Student: How does a nanobody grip a surface of strands and loops where greasy side chains lie among charges and exposed backbone? That is the problem posed by this DUF6894 domain-containing protein from Rhizobium radiobacter.

The target: MPRYYFHVRDAEGLSVDFEGAEFACDDQACHEARQAAKEMLAEKILRDELLDSAQFEVVRADGALVARIPLMSVMRFRIAITQRFDDRD

The starting nanobody: QVQLQESGGGLVQAGGSLRLSCAASGTTFSNLAMGWYRQAPGKERELVAGIDTNGRTTYADSVKSRFTISRDNAKNTVYLQMNSLKPEDTAVYYCAAIDAEEPTERYWGQGTQVTVSS

Here is the predicted structure of the unmutated complex.
Amino acid sequence: MPRYYFHVRDAEGLSVDFEGAEFACDDQACHEARQAAKEMLAEKILRDELLDSAQFEVVRADGALVARIPLMSVMRFRIAITQRFDDRD
Amino acid sequence: QVQLQESGGGLVQAGGSLRLSCAASGTTFSNLAMGWYRQAPGKERELVAGIDTNGRTTYADSVKSRFTISRDNAKNTVYLQMNSLKPEDTAVYYCAAIDAEEPTERYWGQGTQVTVSS
């Protein structure tokens, strides 16, 4: 099974995955990266941390860049703005 | 082209210490994430320790608290301080570099032998 590395790039640089992990194919590696992204975002939300422009850079051991996956790309949302009306005017 | 040269290997008695060095050339060292790997006879190469461009470190469970990775960007060198050495630490130790600007490329040194006697 091919080995894949899951590096994380943010504004401060690249956090390198030195060990990597084996997956049957690129699609499975990318699926795992998206699941990890959901977990990382959930932790940041729980800790009241900034949700920044971090992304996974998924690299196969033979040197292929498989994907760049922005962590925020795994979110699904619709924005509604809450209005507060003081004095009931 | 990134070139890596390890040094500091040798024979040491169990409980002893060694410090490995890896000098890098051919690119801007501050862009390199650096790692130490080892391979014992009949075994697959395994991660020992890594240090990224921001100084964040990771360690294999088998070496935590005994080994310390560090870097000196002024000397273009990464170090592995190995304390409380055990016979099972016997292996060829390889320096590796990943260029943060081209993380598809991984560069390897030639390796240095570490032998821990009982």

Tutor: Every structure and outcome here is a prediction, with no binding measurements behind it. Numbering runs sequentially along each chain, and residues are the binder's unless I call them the target's.

Initially, A33, L47, T58 and I98 surround target F18, while Y37 and R106 hydrogen-bond to its backbone. CDR3 also reaches target Y5, H7, R9, L14, V59, G63 and L65. Each step modifies the parent, meaning the best design so far.

Student: Is P103V, in CDR3, deleterious to binding?

Tutor: No, it is predicted to be neutral, so the parent stays. Valine keeps proline's contacts with target H7 and L14 and adds target V59. However, T104 leaves that same valine, and I98 and R106 lose contacts with target F18, perhaps cancelling the gain.

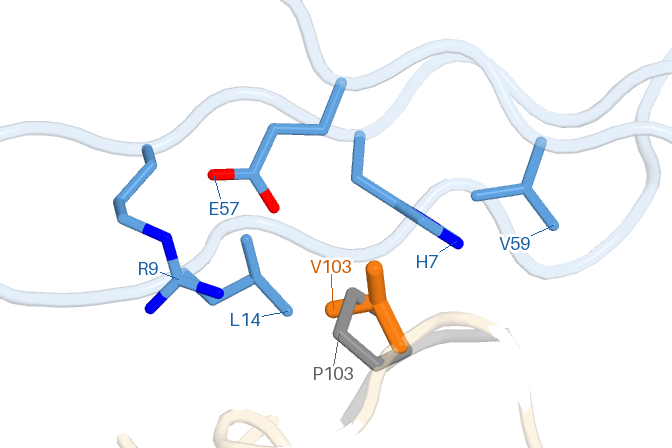
P103V, with the old side chain gray, the new one orange, and target H7, L14 and V59 blue. Each close-up shows one of several predicted models, with close polar atoms joined by dashes; some don't hold up in repeat predictions, and the text doesn't count them.

Student: Are G50K and I51T, in CDR2, likely to strengthen binding?

Tutor: No, they are expected to weaken it greatly. Both original residues only graze target F18. Lysine rests against it and hydrogen-bonds to the target V16 backbone, while threonine makes no lasting contact and P103 loses target L14. These contacts don't explain so large a drop.

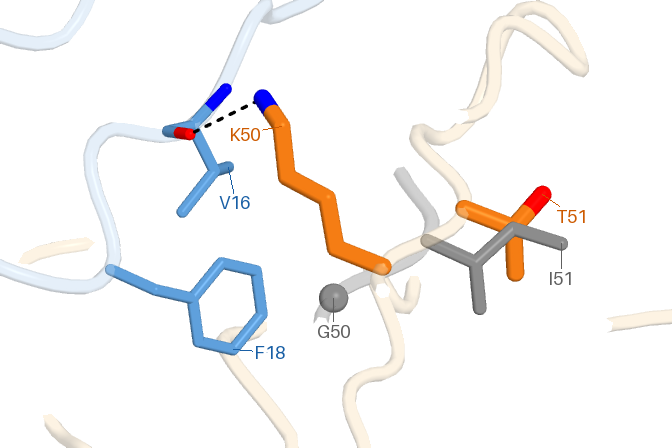
G50K and I51T beside target V16 and F18.

Student: How should P103L rank against the parent?

Tutor: Below it in predicted binding. Leucine retains target H7 and L14 and adds target E57 and V59, with the same losses elsewhere as valine. Putting a larger greasy group beside a carboxylate may be the extra cost.

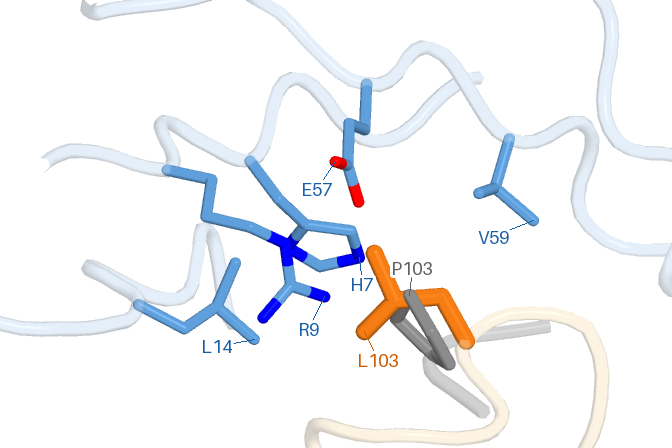
P103L with target H7, L14, E57 and V59.

Student: Would you expect R56S, T104W and R106I to help engagement?

Tutor: No, modelled engagement seems unaffected, and the parent stays. In CDR2, serine gives up the hydrogen bond to target S15. In CDR3, tryptophan keeps target V59 and L65 but loses G63, and isoleucine keeps target Y5 but cannot make arginine's bond to the target backbone. Hydrophobic burial may offset the lost bonds.

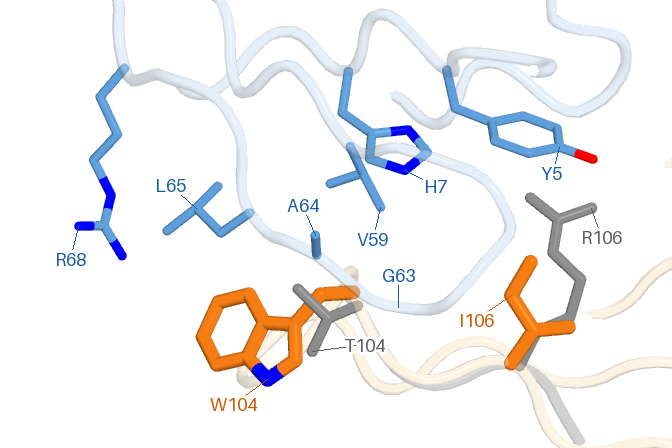
T104W and R106I near target Y5, V59, G63 and L65.

Student: Would I regret ordering I51Q, T58W and T104H together?

Tutor: Probably; predicted binding gets far worse. In the parent, T58 lies against target F18, I51 skims it, and T104 meets target V59, G63 and L65. The variant cannot be placed reliably, so there are no new contacts to interpret.

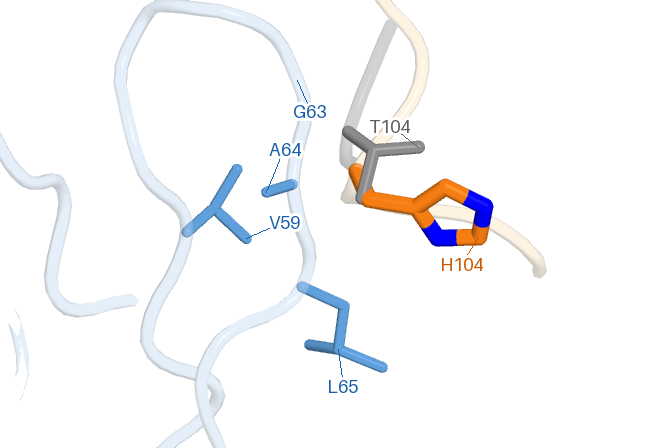
T104H with target V59, G63 and L65.

Student: Is the CDR3 combination A100T, T104G and E105P deleterious?

Tutor: No, it is predicted to be advantageous and becomes the parent. T100 preserves alanine's backbone bond to target R9 and contact with target L14. G104 trades side-chain packing for a backbone-to-backbone hydrogen bond with target G63, which P105 also touches, where glutamate had no stable partner. P103 shifts from target L14 to L65. Flexible glycine beside rigid proline may shape a better turn, though no substitution can be credited alone.

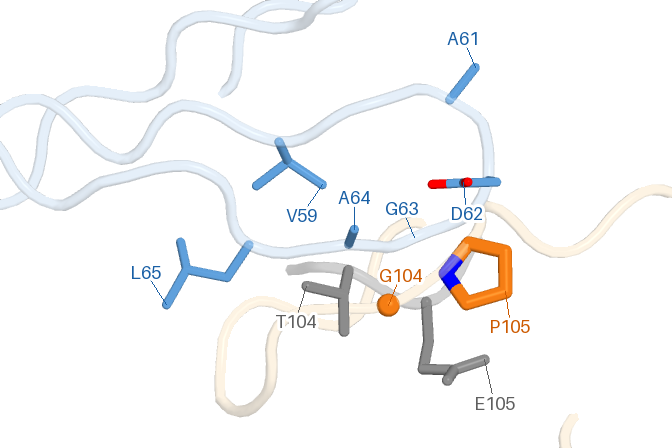
T104G and E105P beside target D62, G63 and L65.

Student: Are T58R and P105D likely to strengthen binding?

Tutor: No, the prediction is weaker binding. Arginine in CDR2 touches target F18 as threonine does. Aspartate loses proline's contact with target G63, and the G104 backbone bond disappears too, suggesting a disturbed turn.

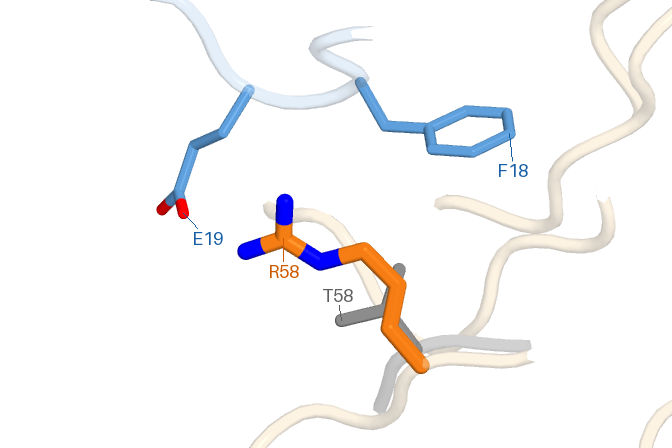
T58R with target F18 and E19.

Student: Where does A33I, in CDR1, rank?

Tutor: Far below the parent in predicted binding. Alanine nestles against target V16 and F18, whereas the isoleucine variant has no dependable bound arrangement. There may be no room for a branched side chain.

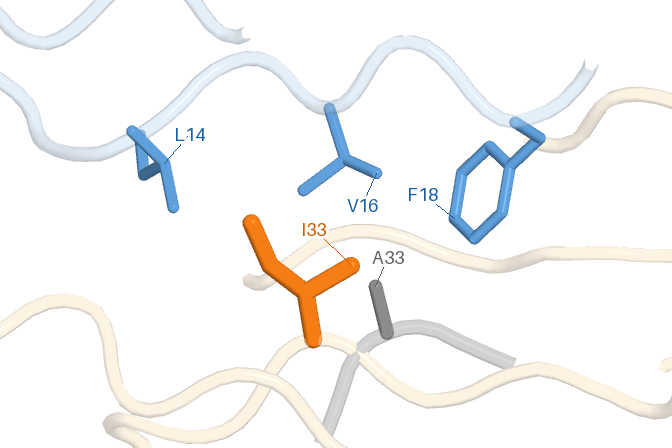
A33I near target L14, V16 and F18.

Student: Should G35M in CDR1, with I51Y, help engagement?

Tutor: No, the pair is expected to hinder it severely. Methionine presses on target F18, which glycine hardly reaches, while tyrosine stays as marginal as isoleucine. A33 and I98 both lose that ring, and I98 loses target V16, so the added bulk may displace existing packing.

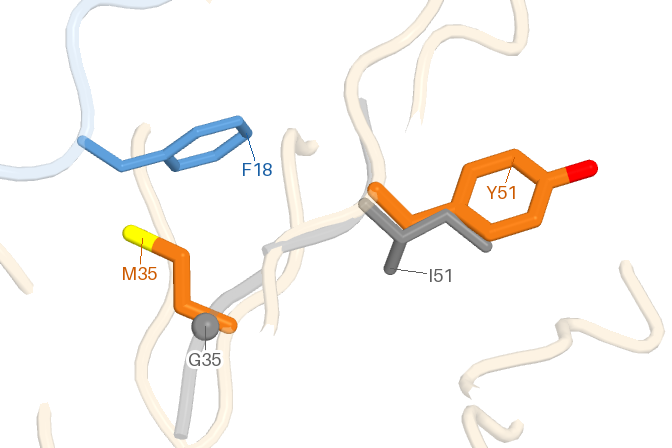
G35M and I51Y around target F18.

Student: Is I98Y, in CDR3, something I'd regret ordering?

Tutor: Probably; computed binding is much worse. Isoleucine sits against target V16 and F18. With tyrosine, no trustworthy complex emerges, so a poor fit for the ring in this parent is only a guess.

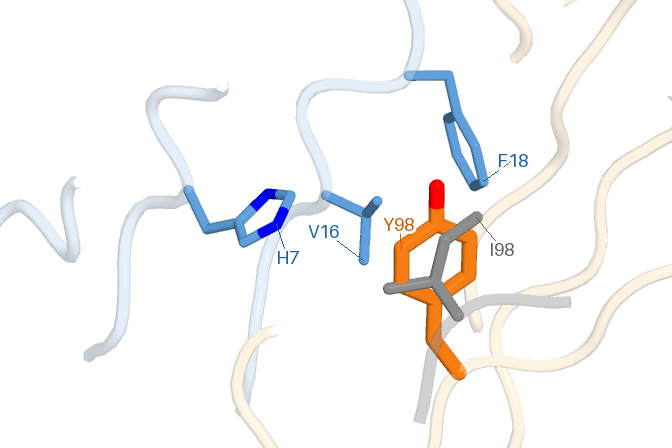
I98Y with target H7, V16 and F18.

Student: Are G50K, P103R and P105N deleterious together?

Tutor: Yes, strongly so in the prediction. Lysine again engages target V16 and F18, but the prolines' packing on target L65 and G63 is lost, along with the backbone bonds from T100 and G104. CDR3 may loosen, although lysine, present in both this and an earlier poor variant, is also suspect.

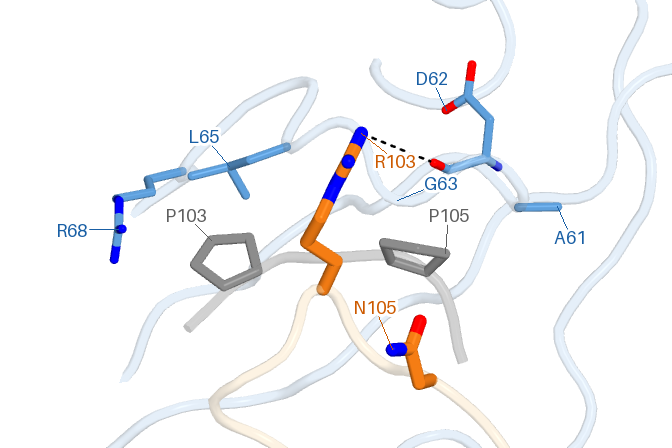
P103R and P105N near target D62, G63 and L65.

Student: Is D52Q together with I98Y likely to strengthen binding?

Tutor: Yes, stronger binding is predicted, and this becomes the parent. In CDR2, aspartate only brushes target L14 and F18; the longer, neutral glutamine lies along target S15, V16 and F18 and hydrogen-bonds to the V16 backbone. Y98 keeps target V16 and exchanges F18 for H7 and L14. The gain comes despite losing the G104 backbone bond and R106's packing on target F18.

Since I98Y alone fares badly in the same parent, glutamine appears to make tyrosine workable, perhaps by covering the ring that position 98 leaves. D52Q alone is untested.

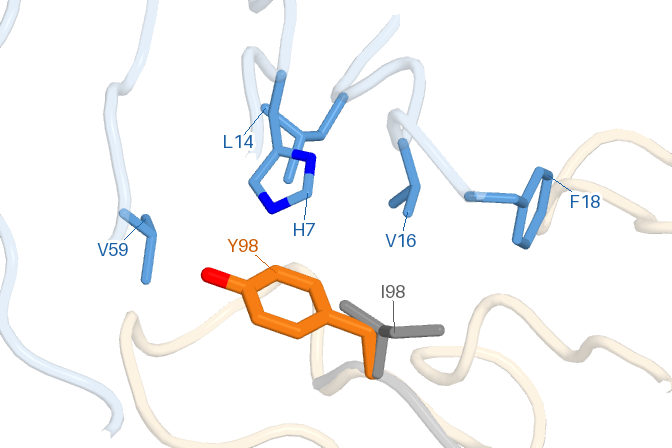
I98Y among target H7, L14, V16 and F18.

Student: How should R106F, in CDR3, rank?

Tutor: Above the parent in predicted binding, so it is carried forward. Arginine touches target Y5 and bonds to the backbone of target D17 and F18. Phenylalanine gives up those bonds but contacts target Y5, H7, V16 and F18, while T58 slips off the last. This largely aromatic patch plausibly suits a ring better than a charge.

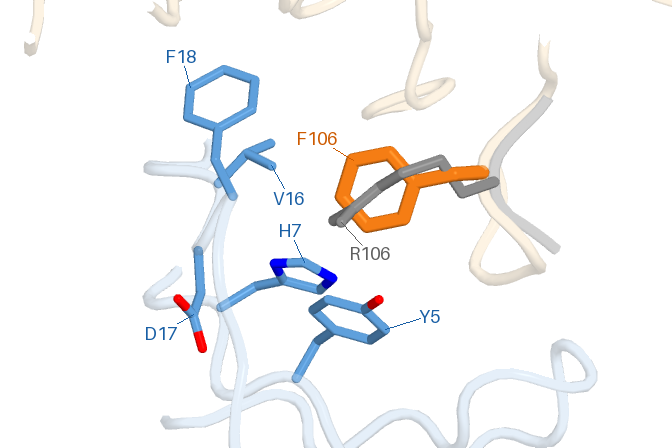
R106F with target Y5, H7, V16, D17 and F18.

Student: Would you expect R56Q to help?

Tutor: No, predicted engagement is about the same, and arginine stays. Glutamine loses the hydrogen bond to target S15 and finds no replacement. As with the earlier variant containing R56S, that bond seems dispensable.

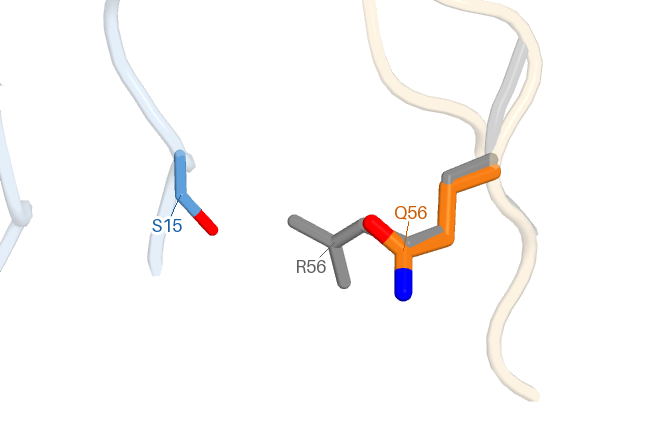
R56Q beside target S15.

Student: Would I regret ordering F106P?

Tutor: Probably; modelled binding falls sharply. Proline holds none of phenylalanine's contacts, and Y98 shifts from target H7 and L14 toward F18. The ring at 106 may both fill the patch and help position Y98.

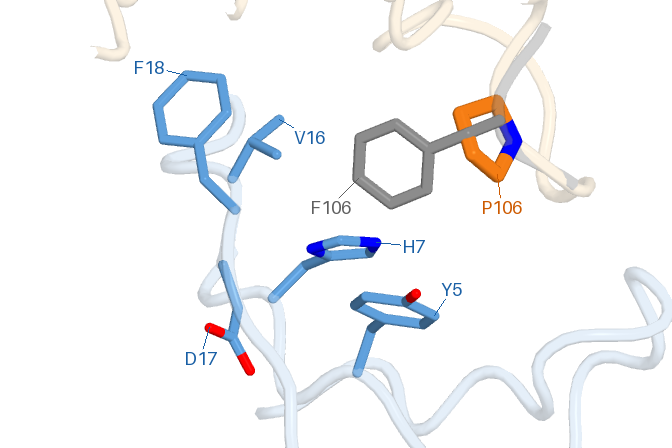
F106P with target Y5, H7, V16 and F18.

Student: Is G35F deleterious?

Tutor: Yes, it is predicted to be. Unlike glycine, the ring makes solid contact with target F18, but F106 loses target V16 and F18. As with methionine here, bulk seems to compete with packing already in place.

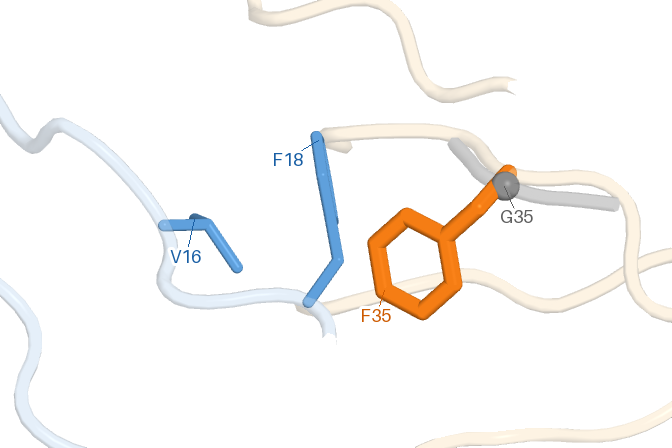
G35F near target V16 and F18.

Student: Are Y98F and P103N likely to strengthen binding?

Tutor: No, they are expected to weaken it. F98 still meets target H7, L14 and V16, and N103 still meets target L65, so the contacts offer no explanation. Tyrosine's hydroxyl, proline's rigidity or both could matter.

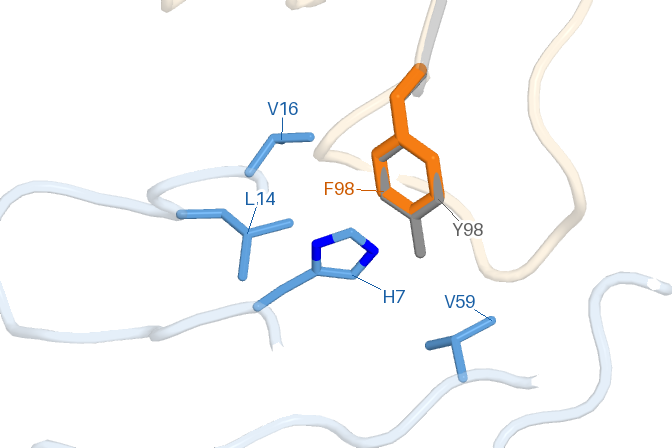
Y98F with target H7, L14 and V16.

Student: Which design is best overall?

Tutor: The one carrying D52Q, I98Y, A100T, T104G, E105P and R106F. Its predicted binding is far better than the starting nanobody's, and its interface is modelled with confidence.

Its sequence: QVQLQESGGGLVQAGGSLRLSCAASGTTFSNLAMGWYRQAPGKERELVAGIQTNGRTTYADSVKSRFTISRDNAKNTVYLQMNSLKPEDTAVYYCAAYDTEEPGPFYWGQGTQVTVSS

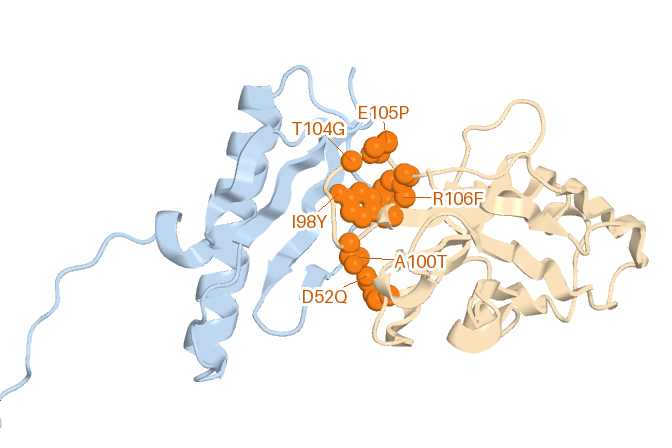
The final complex, with the target pale blue, the binder pale orange, and side chains that differ from the start as orange spheres.

Student: What does this target want from a binder?

Tutor: The predictions favor a snug enclosure for target V16 and F18. A33, Q52 and F106 touch both, and framework Y37 and L47 add packing on the ring. Neutral polar side chains, Y37 and Q52, hydrogen-bond to the target backbone there.

They also favor aromatics in CDR3: phenylalanine at 106 against target Y5 and H7, and tyrosine at 98 against target H7 and L14, provided glutamine occupies 52. Between them, the backbone at 100 bonds to target R9, and proline, glycine and proline at 103 to 105 fit along target G63 and L65. Position 56 appears tolerant.

They disfavor bulk at 33 or 35, proline at 106, and the combinations tried with lysine at 50 or substitutions at 51. No variant replacing P103 or P105 improves predicted binding. An added contact with target F18 is worth judging by what it displaces, because several variants gain one and still rank lower.